# Fitting an antibody to a bacterial galactosyldiacylglycerol synthase

The surface this antibody covers is made of short helical stretches and a loop, mixing acidic, polar and hydrophobic side chains. It belongs to a bacterial galactosyldiacylglycerol synthase, possibly just one domain of the enzyme.

Target sequence: MITLREKDSGKLIGSITESDLKILIDALEEESSTDQDYYVDAATLDKIQEDTPYAVNTVTLLRAALGSNEGIDIVWSRG

Starting antibody Fv: VH: EVQLVESGGGLVKPGGSLKLSCAASGFTPGADLMSWVRQTPEKRLEWVAMILFLTKRTYYPDSVKGRFTISRDNAKNTLYLQMSSLRSEDTAMYYCARVLSNAKVFYWGQGTLVTVSS VL: DIQMTQSPASQSASLGESVTITCLASQTVLDYVAWYQQKPGKSPQLLIYAADDLADGVPSRFSGSGSGTKFSFKISSLQAEDFVSYYCQQRKSEFPTFGGGTKLEIK

The two are predicted to dock like this:
């Protein structure tokens, strides 16, 4: 189980699978010094849903967290 | 309670057209996808169309692309499948299906039979 | 397209036994595999999603396992109502595909 949170606030976004995390990382095409924080925007979520429509849970959680913002920084942890 | 009810099936000659409907009730709005899946007389399951709720993007396998069109009428809460240039291999029970945003809830309708023969 | 090769096509078993059904994907589908049960004259019903998660209301005698390309579905302690058909499906790509199905028959 993977837990997602907003980086700055620590606000809980939700839980996703290891497979969904791999899809999210691959879509972001970004290198991070920690591999556990990422910037997510609407274009990234649109690409994930187009490529893997059944990743609907992860896309829904992240769209809700994004709200009307241009993007959000997220972090993830195992367990 | 969520229910999906397909209709519009029937007997049609090769080259003909048919429009299927899937009436949805008990729905809660949300991000999801809807699809049409068919089951052939040999009991094979084949996906034939998919539409995303938010983007309205549509997807088709090559076997039906250009002949089948999936669409939605949000005011009527109804999913459609317009079929044209029908072939005998399109003979099947057609189900509509819906995946809700939590992914663990998945609904199928009861199906509507399409028979394509001379 | 990602092909799902499901085996066996049919299986005989007795009440109280366990059976395992296998699906092989032609390329990785991560854990994006679902398993369905279909009773005669009825639409398919979801049993397992994400390879190993039970859908709501599904008895614990049903289980799934696997990731990547090889997936297994197991029914423990077979009951009379379990002797029906089962299908796997990959949901990884925008072109989801089904296995050929397994008909489970009582000995």
């Amino acid at each position: 189980m993977i837990t997602l949170r907003e980086k700055d606030s620590g606000k809980l976004i939700g839980s996703i699978t290891e497979s969904d995390l791999k899809i999210l990382i691959d879509a972001l095409e970004e290198e991070s010094s920690t591999d556990q924080d990422y910037y997510v925007d609407a274009a990234t979520l649109d690409k994930i849903q187009e490529d893997t429509p059944y990743a609907v849970n992860t896309v829904t959680l992240l769209r809700a967290a994004l709200g009307s913002n241009e993007g959000i920084d997220i972090v993830w942890s195992r367990g | 309670e969520v229910q999906l009810v397909e209709s519009g099936g029937g007997l049609v000659k090769p080259g003909g057209s048919l429009k299927l409907s899937c009436a949805a009730s008990g729905f809660t709005p949300g991000a999801d996808l809807m699809s049409w899946v068919r089951q052939t007389p040999e009991k094979r399951l084949e996906w034939v169309a998919m539409i995303l709720f938010l983007t309205k993007r549509t997807y088709y396998p090559d076997s039906v692309k250009g002949r089948f069109t999936i669409s939605r009428d949000n005011a009527k809460n109804t999913l459609y499948l317009q079929m044209s240039s029908l072939r005998s291999e399109d003979t099947a029970m057609y189900y509509c299906a819906r995946v809700l945003s939590n992914a663990k809830v998945f609904y199928w309708g009861q199906g509507t039979l399409v028979t394509v023969s001379s | 397209d990602i092909q799902m090769t499901q085996s066996p096509a049919s299986q005989s078993a007795s009440l109280g036994e366990s059976v395992t059904i296998t699906c092989l994907a032609s390329q990785t589908v991560l854990d994006y595999v679902a398993w369905y049960q279909q009773k005669p004259g009825k639409s398919p019903q979801l049993l397992i999603y994400a390879a190993d998660d039970l859908a709501d209301g599904v008895p614990s005698r049903f289980s799934g396992s696997g990731s990547g390309t090889k997936f297994s579905f197991k029914i423990s302690s077979l009951q009379a109502e379990d002797f029906v058909s089962y299908y796997c499906q990959q949901r990884k790509s925008e072109f989801p595909t089904f296995g050929g199905g397994t008909k489970l028959e009582i000995k």

All structures and binding outcomes here are computed rather than measured. H: and L: mark the antibody's heavy and light chains, each numbered sequentially, and unprefixed residues belong to the target. Each variant is built on the incumbent, the best design so far, and compared with it.

## Tyrosine at H:99

How does tyrosine in place of H:Val99 change affinity for the target?

Result: It probably leaves it unchanged. This CDR-H3 position touches Tyr54 with either side chain, and H:Phe106 now joins in. The ring seems to fit without adding much, so valine stays.

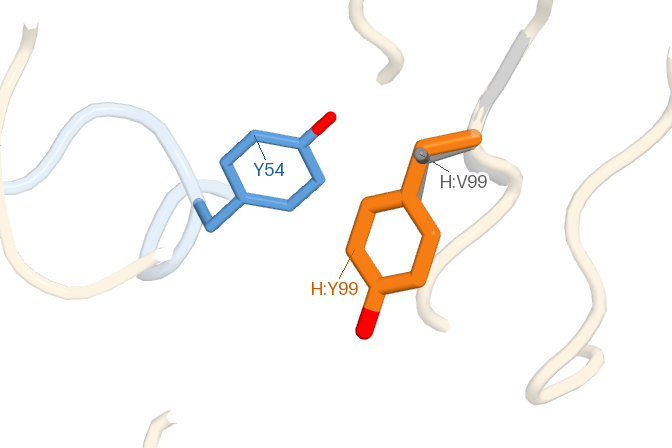
Tyrosine in place of H:Val99 beside Tyr54, with the old side chain gray, the new one orange and the target blue. Here and below, any dashes link polar atoms that lie close in one sampled model; a bond that most other predictions lack is treated as absent in the text.

## Glycine at L:55

What verdict would you give glycine in place of L:Ala55?

Result: Neutral; predicted binding is flat. Neither residue makes steady target contact from this spot in CDR-L2. Elsewhere, H:Ala31 reaches Thr60 and H:Met50 reaches Tyr54, to no evident benefit. The incumbent stands.

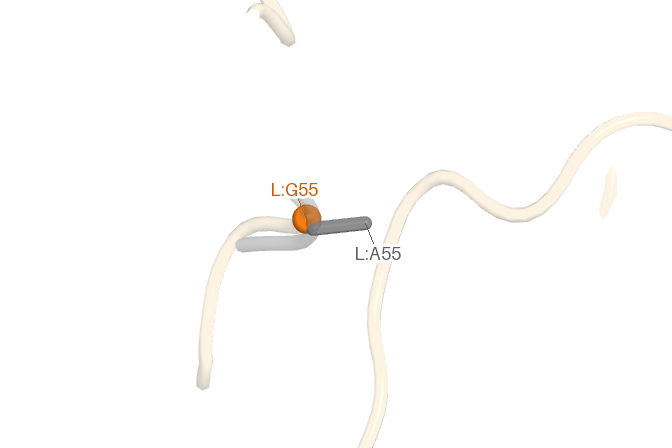
Glycine in place of L:Ala55, with no target residue close enough to show.

## Histidine at L:30

What's the likely effect of histidine in place of L:Leu30?

Result: Likely a loss in binding. Leucine in CDR-L1 rests against Ser19, Lys22 and Ile23, whereas the variant cannot be placed reliably on the target. A flat, polar ring may be a poor match for Ile23 and the hydrocarbon stem of Lys22. Leucine stays.

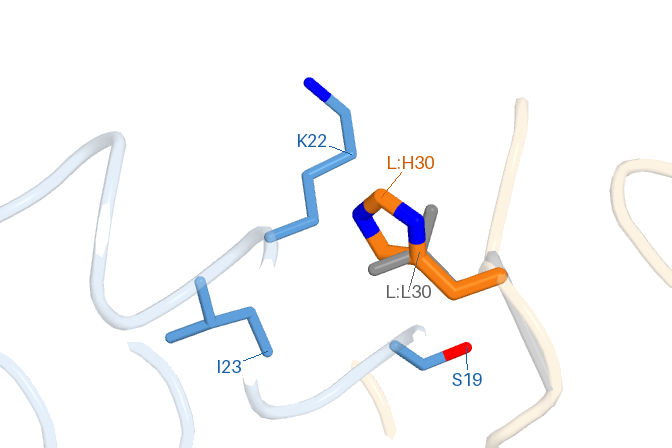
Histidine in place of L:Leu30, overlaid on the incumbent's pose near Ser19, Lys22 and Ile23.

## Glycine at H:52, phenylalanine at H:54, glutamate at H:103

How does affinity change with glycine in place of H:Leu52, phenylalanine in place of H:Leu54 and glutamate in place of H:Ala103?

Result: It probably falls sharply. In the incumbent, H:Leu52 lies against Gln49, H:Leu54 grazes Arg63 and H:Ala103 has no steady partner. The variant has no dependable binding pose and is dropped. Glycine removes a contacting side chain and could loosen CDR-H2, but no single replacement can be blamed.

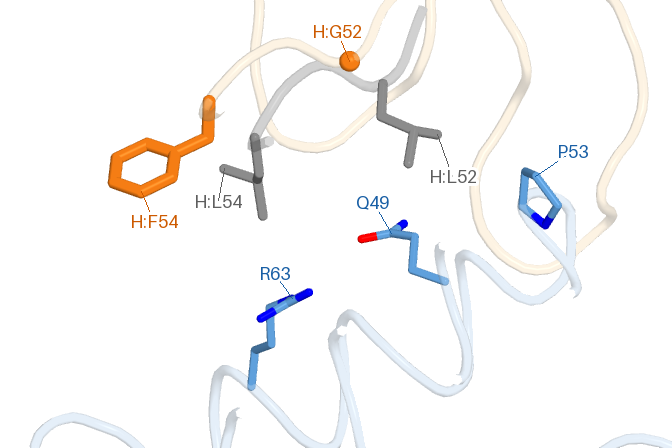
Glycine in place of H:Leu52 and phenylalanine in place of H:Leu54, overlaid on the incumbent's pose near Gln49, Pro53 and Arg63.

## Histidine at L:94

What verdict would you give histidine in place of L:Glu94?

Result: Neutral; expected binding holds level. Histidine keeps this CDR-L3 position's contact with Pro53 and adds a hydrogen bond to the Glu50 backbone. H:Leu52 also meets Pro53, and H:Phe53 meets Val56. The new bond may merely replace one with water. Glutamate stays.

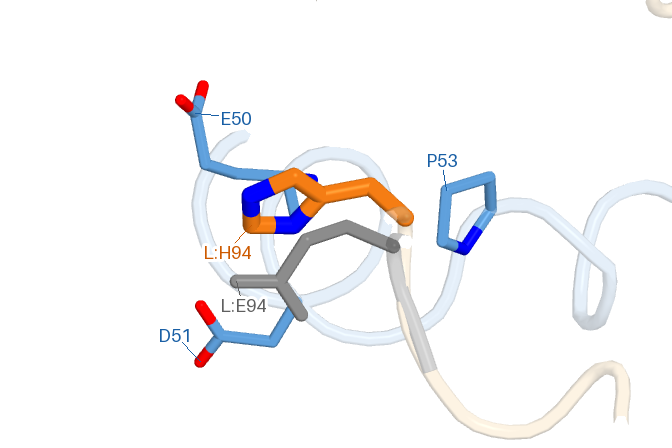
Histidine in place of L:Glu94 beside Glu50, Asp51 and Pro53.

## Phenylalanine at H:52

What's the likely effect of phenylalanine in place of H:Leu52?

Result: Likely no real change in binding. The ring keeps leucine's contact with Gln49 and extends to Pro53. Either hydrophobic side chain seems adequate here, and leucine remains.

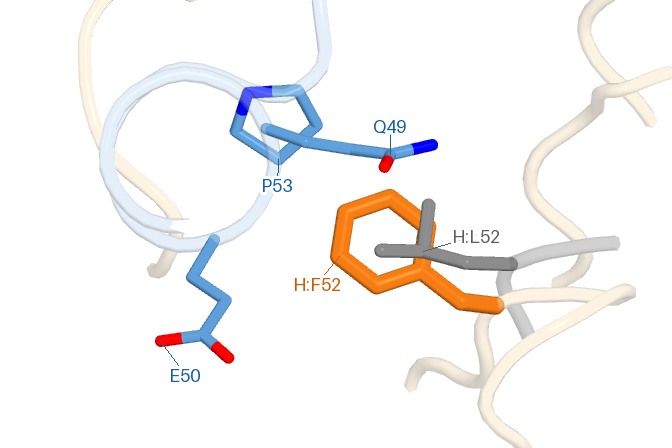
Phenylalanine in place of H:Leu52 beside Gln49, Glu50 and Pro53.

## Phenylalanine at L:32

How does phenylalanine in place of L:Tyr32 change affinity?

Result: It probably raises it. The CDR-L1 ring still touches Ser19, Ile23 and Thr52, but gives up its Asp20 hydrogen bond and Tyr54 contact. L:Lys92 also loses a backbone hydrogen bond to Thr52. Meanwhile, H:Leu52 gains Glu50 and Pro53, and H:Thr55 gains Asp46. Removing the hydroxyl may let the heavy chain settle more closely in this setting. This variant becomes the incumbent.

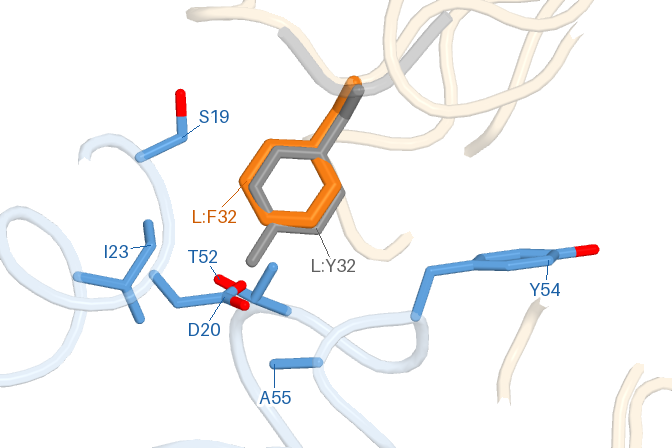
Phenylalanine in place of L:Tyr32 among Ser19, Asp20, Ile23, Thr52 and Tyr54.

## Methionine at L:91

What verdict would you give methionine in place of L:Arg91?

Result: Unfavorable; predicted binding goes down. Both CDR-L3 side chains touch Tyr54, and H:Met50 and L:Pro96 now do too. However, H:Thr55 loses Asp46 and Glu50, and H:Ser101 loses Thr60. Those outer contacts may be worth more than extra packing around Tyr54. Arginine stays.

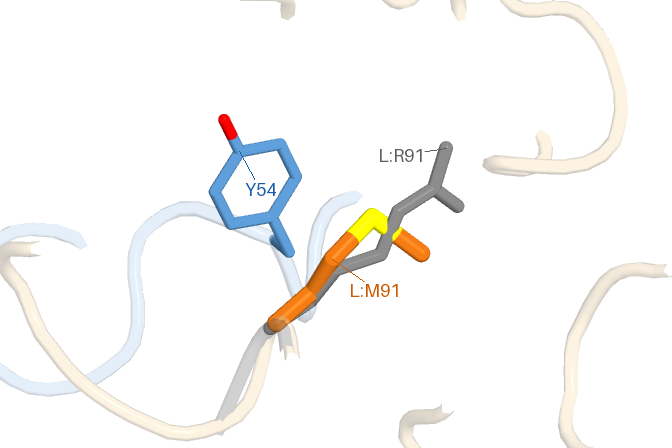
Methionine in place of L:Arg91 beside Tyr54.

## Arginine at H:101, glutamate at L:31, threonine at L:91

What's the likely effect of arginine in place of H:Ser101, glutamate in place of L:Asp31 and threonine in place of L:Arg91?

Result: Likely a large loss in binding. The original residues respectively touch Thr60, hydrogen-bond to Ser19 and lean on Tyr54. With all three replaced, no convincing pose emerges. Longer side chains could crowd the first two sites, and threonine could fall short at the third, but these effects cannot be separated. The incumbent stands.

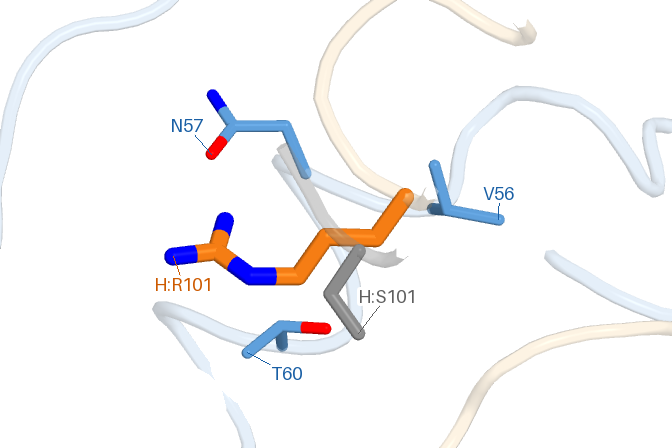
Arginine in place of H:Ser101, overlaid on the incumbent's pose near Val56, Asn57 and Thr60.

## Aspartate at H:31

How does aspartate in place of H:Ala31 change affinity?

Result: It probably lowers it. Alanine in CDR-H1 touches Val59 and hydrogen-bonds to Gln49 through its backbone. Aspartate trades both for Thr60, while H:Leu52 loses Pro53 and H:Thr55 loses Asp46 and Glu50. A charged group may be awkward where a methyl sat beside valine. Alanine stays.

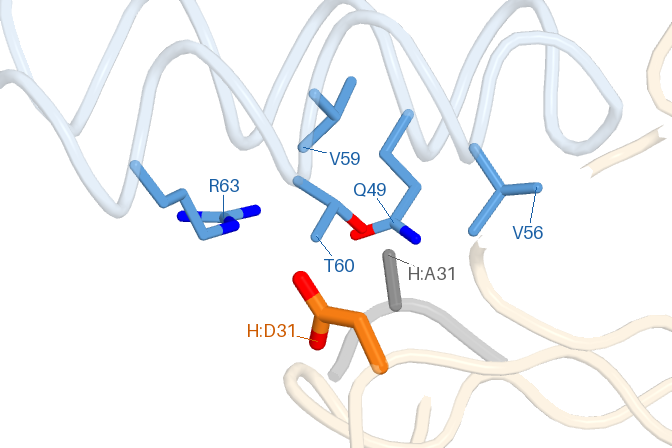
Aspartate in place of H:Ala31 near Gln49, Val59 and Thr60.

## Tyrosine at H:57, isoleucine at H:99, alanine at H:101

What verdict would you give tyrosine in place of H:Arg57, isoleucine in place of H:Val99 and alanine in place of H:Ser101?

Result: Unfavorable; modelled binding declines. Arginine's salt bridge to Glu50 disappears, and tyrosine only brushes Asp46. Isoleucine keeps Tyr54, which L:Pro96 also reaches, but alanine merely skims Val56, Asn57 and Thr60. CDR-H2 loses further contacts with Asp46, Glu50 and Arg63. The missing charge pair is a plausible cause, though it is not tested alone. The variant is dropped.

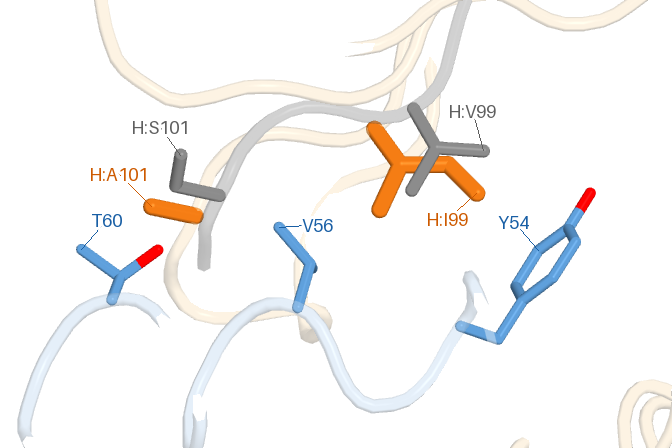
Isoleucine in place of H:Val99 and alanine in place of H:Ser101 near Tyr54, Val56 and Thr60.

## Glutamate at H:99

What's the likely effect of glutamate in place of H:Val99?

Result: Likely a steep loss in binding. Valine sits against Tyr54, but with glutamate the antibody's placement becomes uncertain. Burying a carboxylate beside that ring would presumably cost hydration and offer little in return. Valine stays.

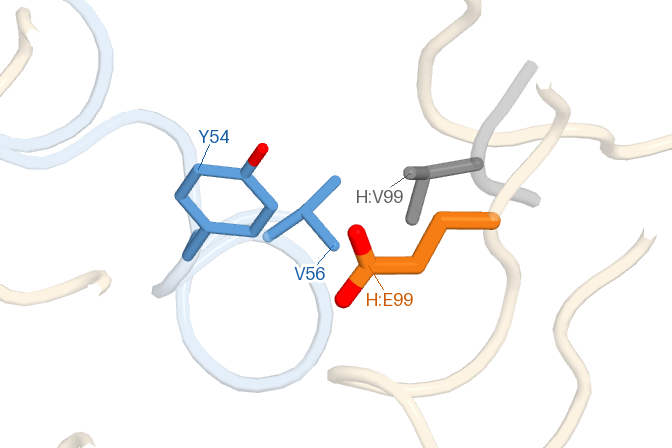
Glutamate in place of H:Val99 near Tyr54 and Val56.

## Phenylalanine at H:99

How does phenylalanine in place of H:Val99 change affinity?

Result: It probably stays about the same. The Tyr54 contact survives, joined by H:Met50 and L:Pro96, while H:Leu52 loses Pro53, H:Ser101 loses Thr60 and L:Phe32 loses Thr52. As with tyrosine, uncharged bulk seems tolerated but unrewarded. The incumbent stands.

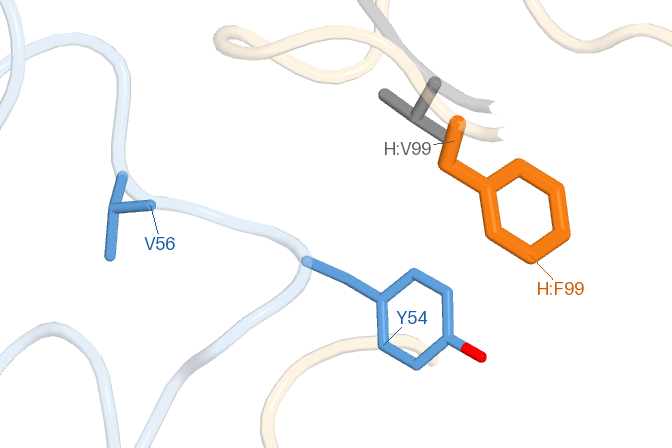
Phenylalanine in place of H:Val99 near Tyr54 and Val56.

## Isoleucine at H:33

What verdict would you give isoleucine in place of H:Leu33?

Result: Favorable; predicted binding goes up. Isoleucine keeps this CDR-H1 position's contacts with Pro53 and Tyr54 and adds Val56. It has the same atoms as leucine but branches nearer the backbone, a shape that appears to fit this hydrophobic patch better. This variant becomes the incumbent.

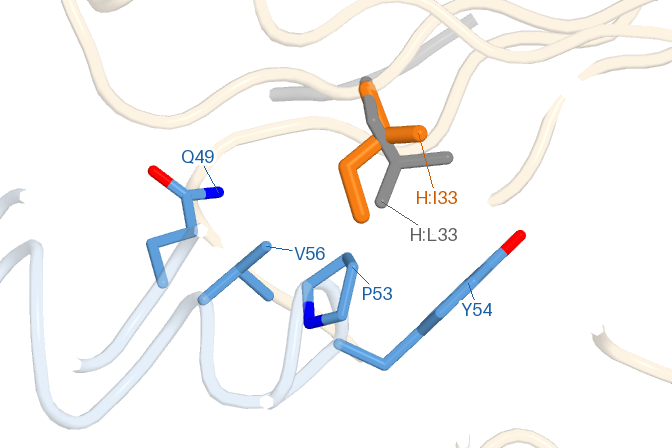
Isoleucine in place of H:Leu33 beside Pro53, Tyr54 and Val56.

## Tyrosine at L:32

What's the likely effect of tyrosine in place of L:Phe32?

Result: Likely a loss in binding. Both rings now touch Ser19, Ile23, Thr52 and Tyr54, and tyrosine restores the Asp20 hydrogen bond. Yet H:Ala31 loses its backbone bond to Gln49, and L:Asp31 loses packing against Ser19. In these surroundings, accommodating the hydroxyl seems to cost more than it returns. Phenylalanine stays.

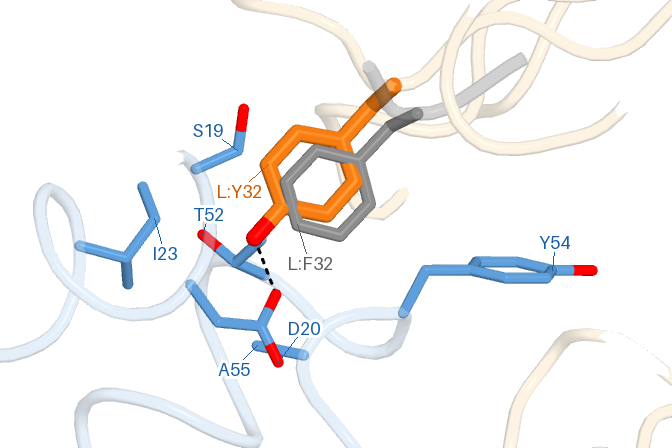
Tyrosine in place of L:Phe32 among Ser19, Asp20, Ile23, Thr52 and Tyr54.

## Valine at H:101

How does valine in place of H:Ser101 change affinity?

Result: It probably lowers it. Valine still touches Thr60 but lacks the hydrogen bond that serine's backbone makes to it. H:Ala31 also loses its bond to Gln49, and H:Thr55 lets go of Glu50. A branched side chain may shift CDR-H3 enough to disturb the neighboring loops. Serine stays.

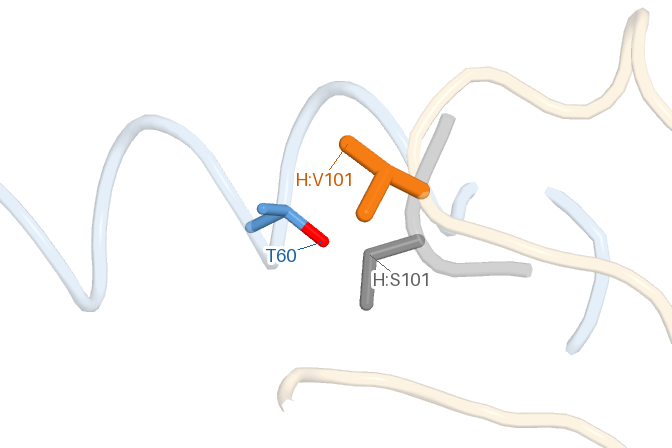
Valine in place of H:Ser101 beside Thr60.

## Glutamine at H:105, tyrosine at L:32, leucine at L:91

What verdict would you give glutamine in place of H:Val105, tyrosine in place of L:Phe32 and leucine in place of L:Arg91?

Result: Favorable; expected binding rises. Tyrosine keeps the ring's contacts and hydrogen-bonds to both the side chain and backbone of Asp20. Leucine retains Tyr54, which H:Met50 also reaches, while H:Tyr59 loses Pro53. Neither residue at H:105 makes steady target contact.

Tyrosine alone lowered predicted binding, so its value seems to depend on its companions. Leucine may let the ring settle differently, but the credit belongs to the combination, which becomes the incumbent.

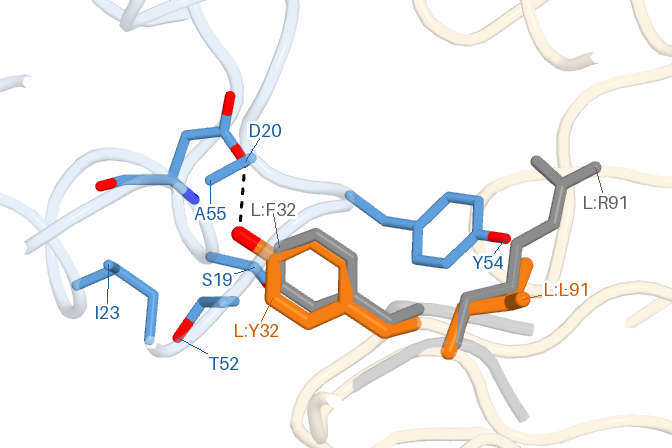
Tyrosine in place of L:Phe32 and leucine in place of L:Arg91 near Asp20, Ile23 and Tyr54.

## Asparagine at H:33, methionine at H:54, aspartate at H:100

What's the likely effect of asparagine in place of H:Ile33, methionine in place of H:Leu54 and aspartate in place of H:Leu100?

Result: Likely a large loss in binding. In the incumbent, H:Ile33 covers Pro53, Tyr54 and Val56, H:Leu54 meets Arg63, and H:Leu100 grazes Val56. The variant yields no trustworthy pose and is dropped. Two polar groups facing the hydrophobic patch could explain this, though neither is tested alone.

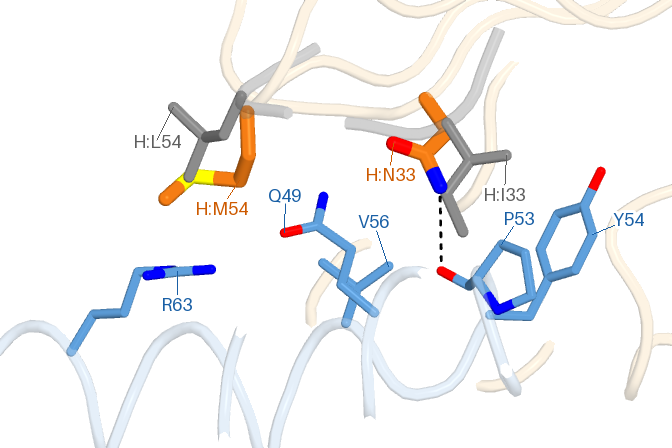
Asparagine in place of H:Ile33 and methionine in place of H:Leu54, overlaid on the incumbent's pose near Pro53, Tyr54, Val56 and Arg63.

## What this target wants

The best design overall carries H:Ile33, H:Gln105 and L:Leu91, with L:32 back at its original tyrosine. It is predicted to bind far better than the start, and its modelled interface is moderately confident.

Final sequence: VH: EVQLVESGGGLVKPGGSLKLSCAASGFTPGADIMSWVRQTPEKRLEWVAMILFLTKRTYYPDSVKGRFTISRDNAKNTLYLQMSSLRSEDTAMYYCARVLSNAKQFYWGQGTLVTVSS VL: DIQMTQSPASQSASLGESVTITCLASQTVLDYVAWYQQKPGKSPQLLIYAADDLADGVPSRFSGSGSGTKFSFKISSLQAEDFVSYYCQQLKSEFPTFGGGTKLEIK

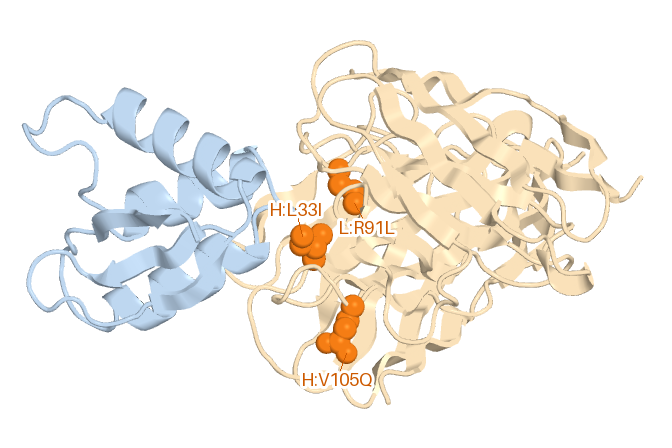
The final complex, with the target pale blue, the antibody pale orange and side chains that differ from the start as orange spheres.

The predictions favor hydrophobic cover over Pro53, Tyr54 and Val56, supplied by H:Ile33, H:Met50, H:Leu52, H:Val99 and L:Leu91. Shape seems to count for more than bulk, since isoleucine helps at H:33 while aromatic rings at H:52 and H:99 bring no gain.

Around Ser19 and Ile23, they favor leucine at L:30 and an aromatic ring at L:32, with L:Asp31 hydrogen-bonding to Ser19. Phenylalanine is preferred at L:32 alongside L:Arg91, while tyrosine succeeds together with L:Leu91 and H:Gln105.

At the edges, the favored design meets Glu50 with a salt bridge from H:Arg57 and hydrogen bonds from H:Thr55 and H:Tyr59, and keeps a small serine at H:101 beside Asn57 and Thr60.

The predictions argue against acidic side chains at H:31 and H:99, histidine at L:30, valine at H:101 and methionine alone at L:91. They also discourage adding a contact or hydrogen bond at the expense of the fit elsewhere.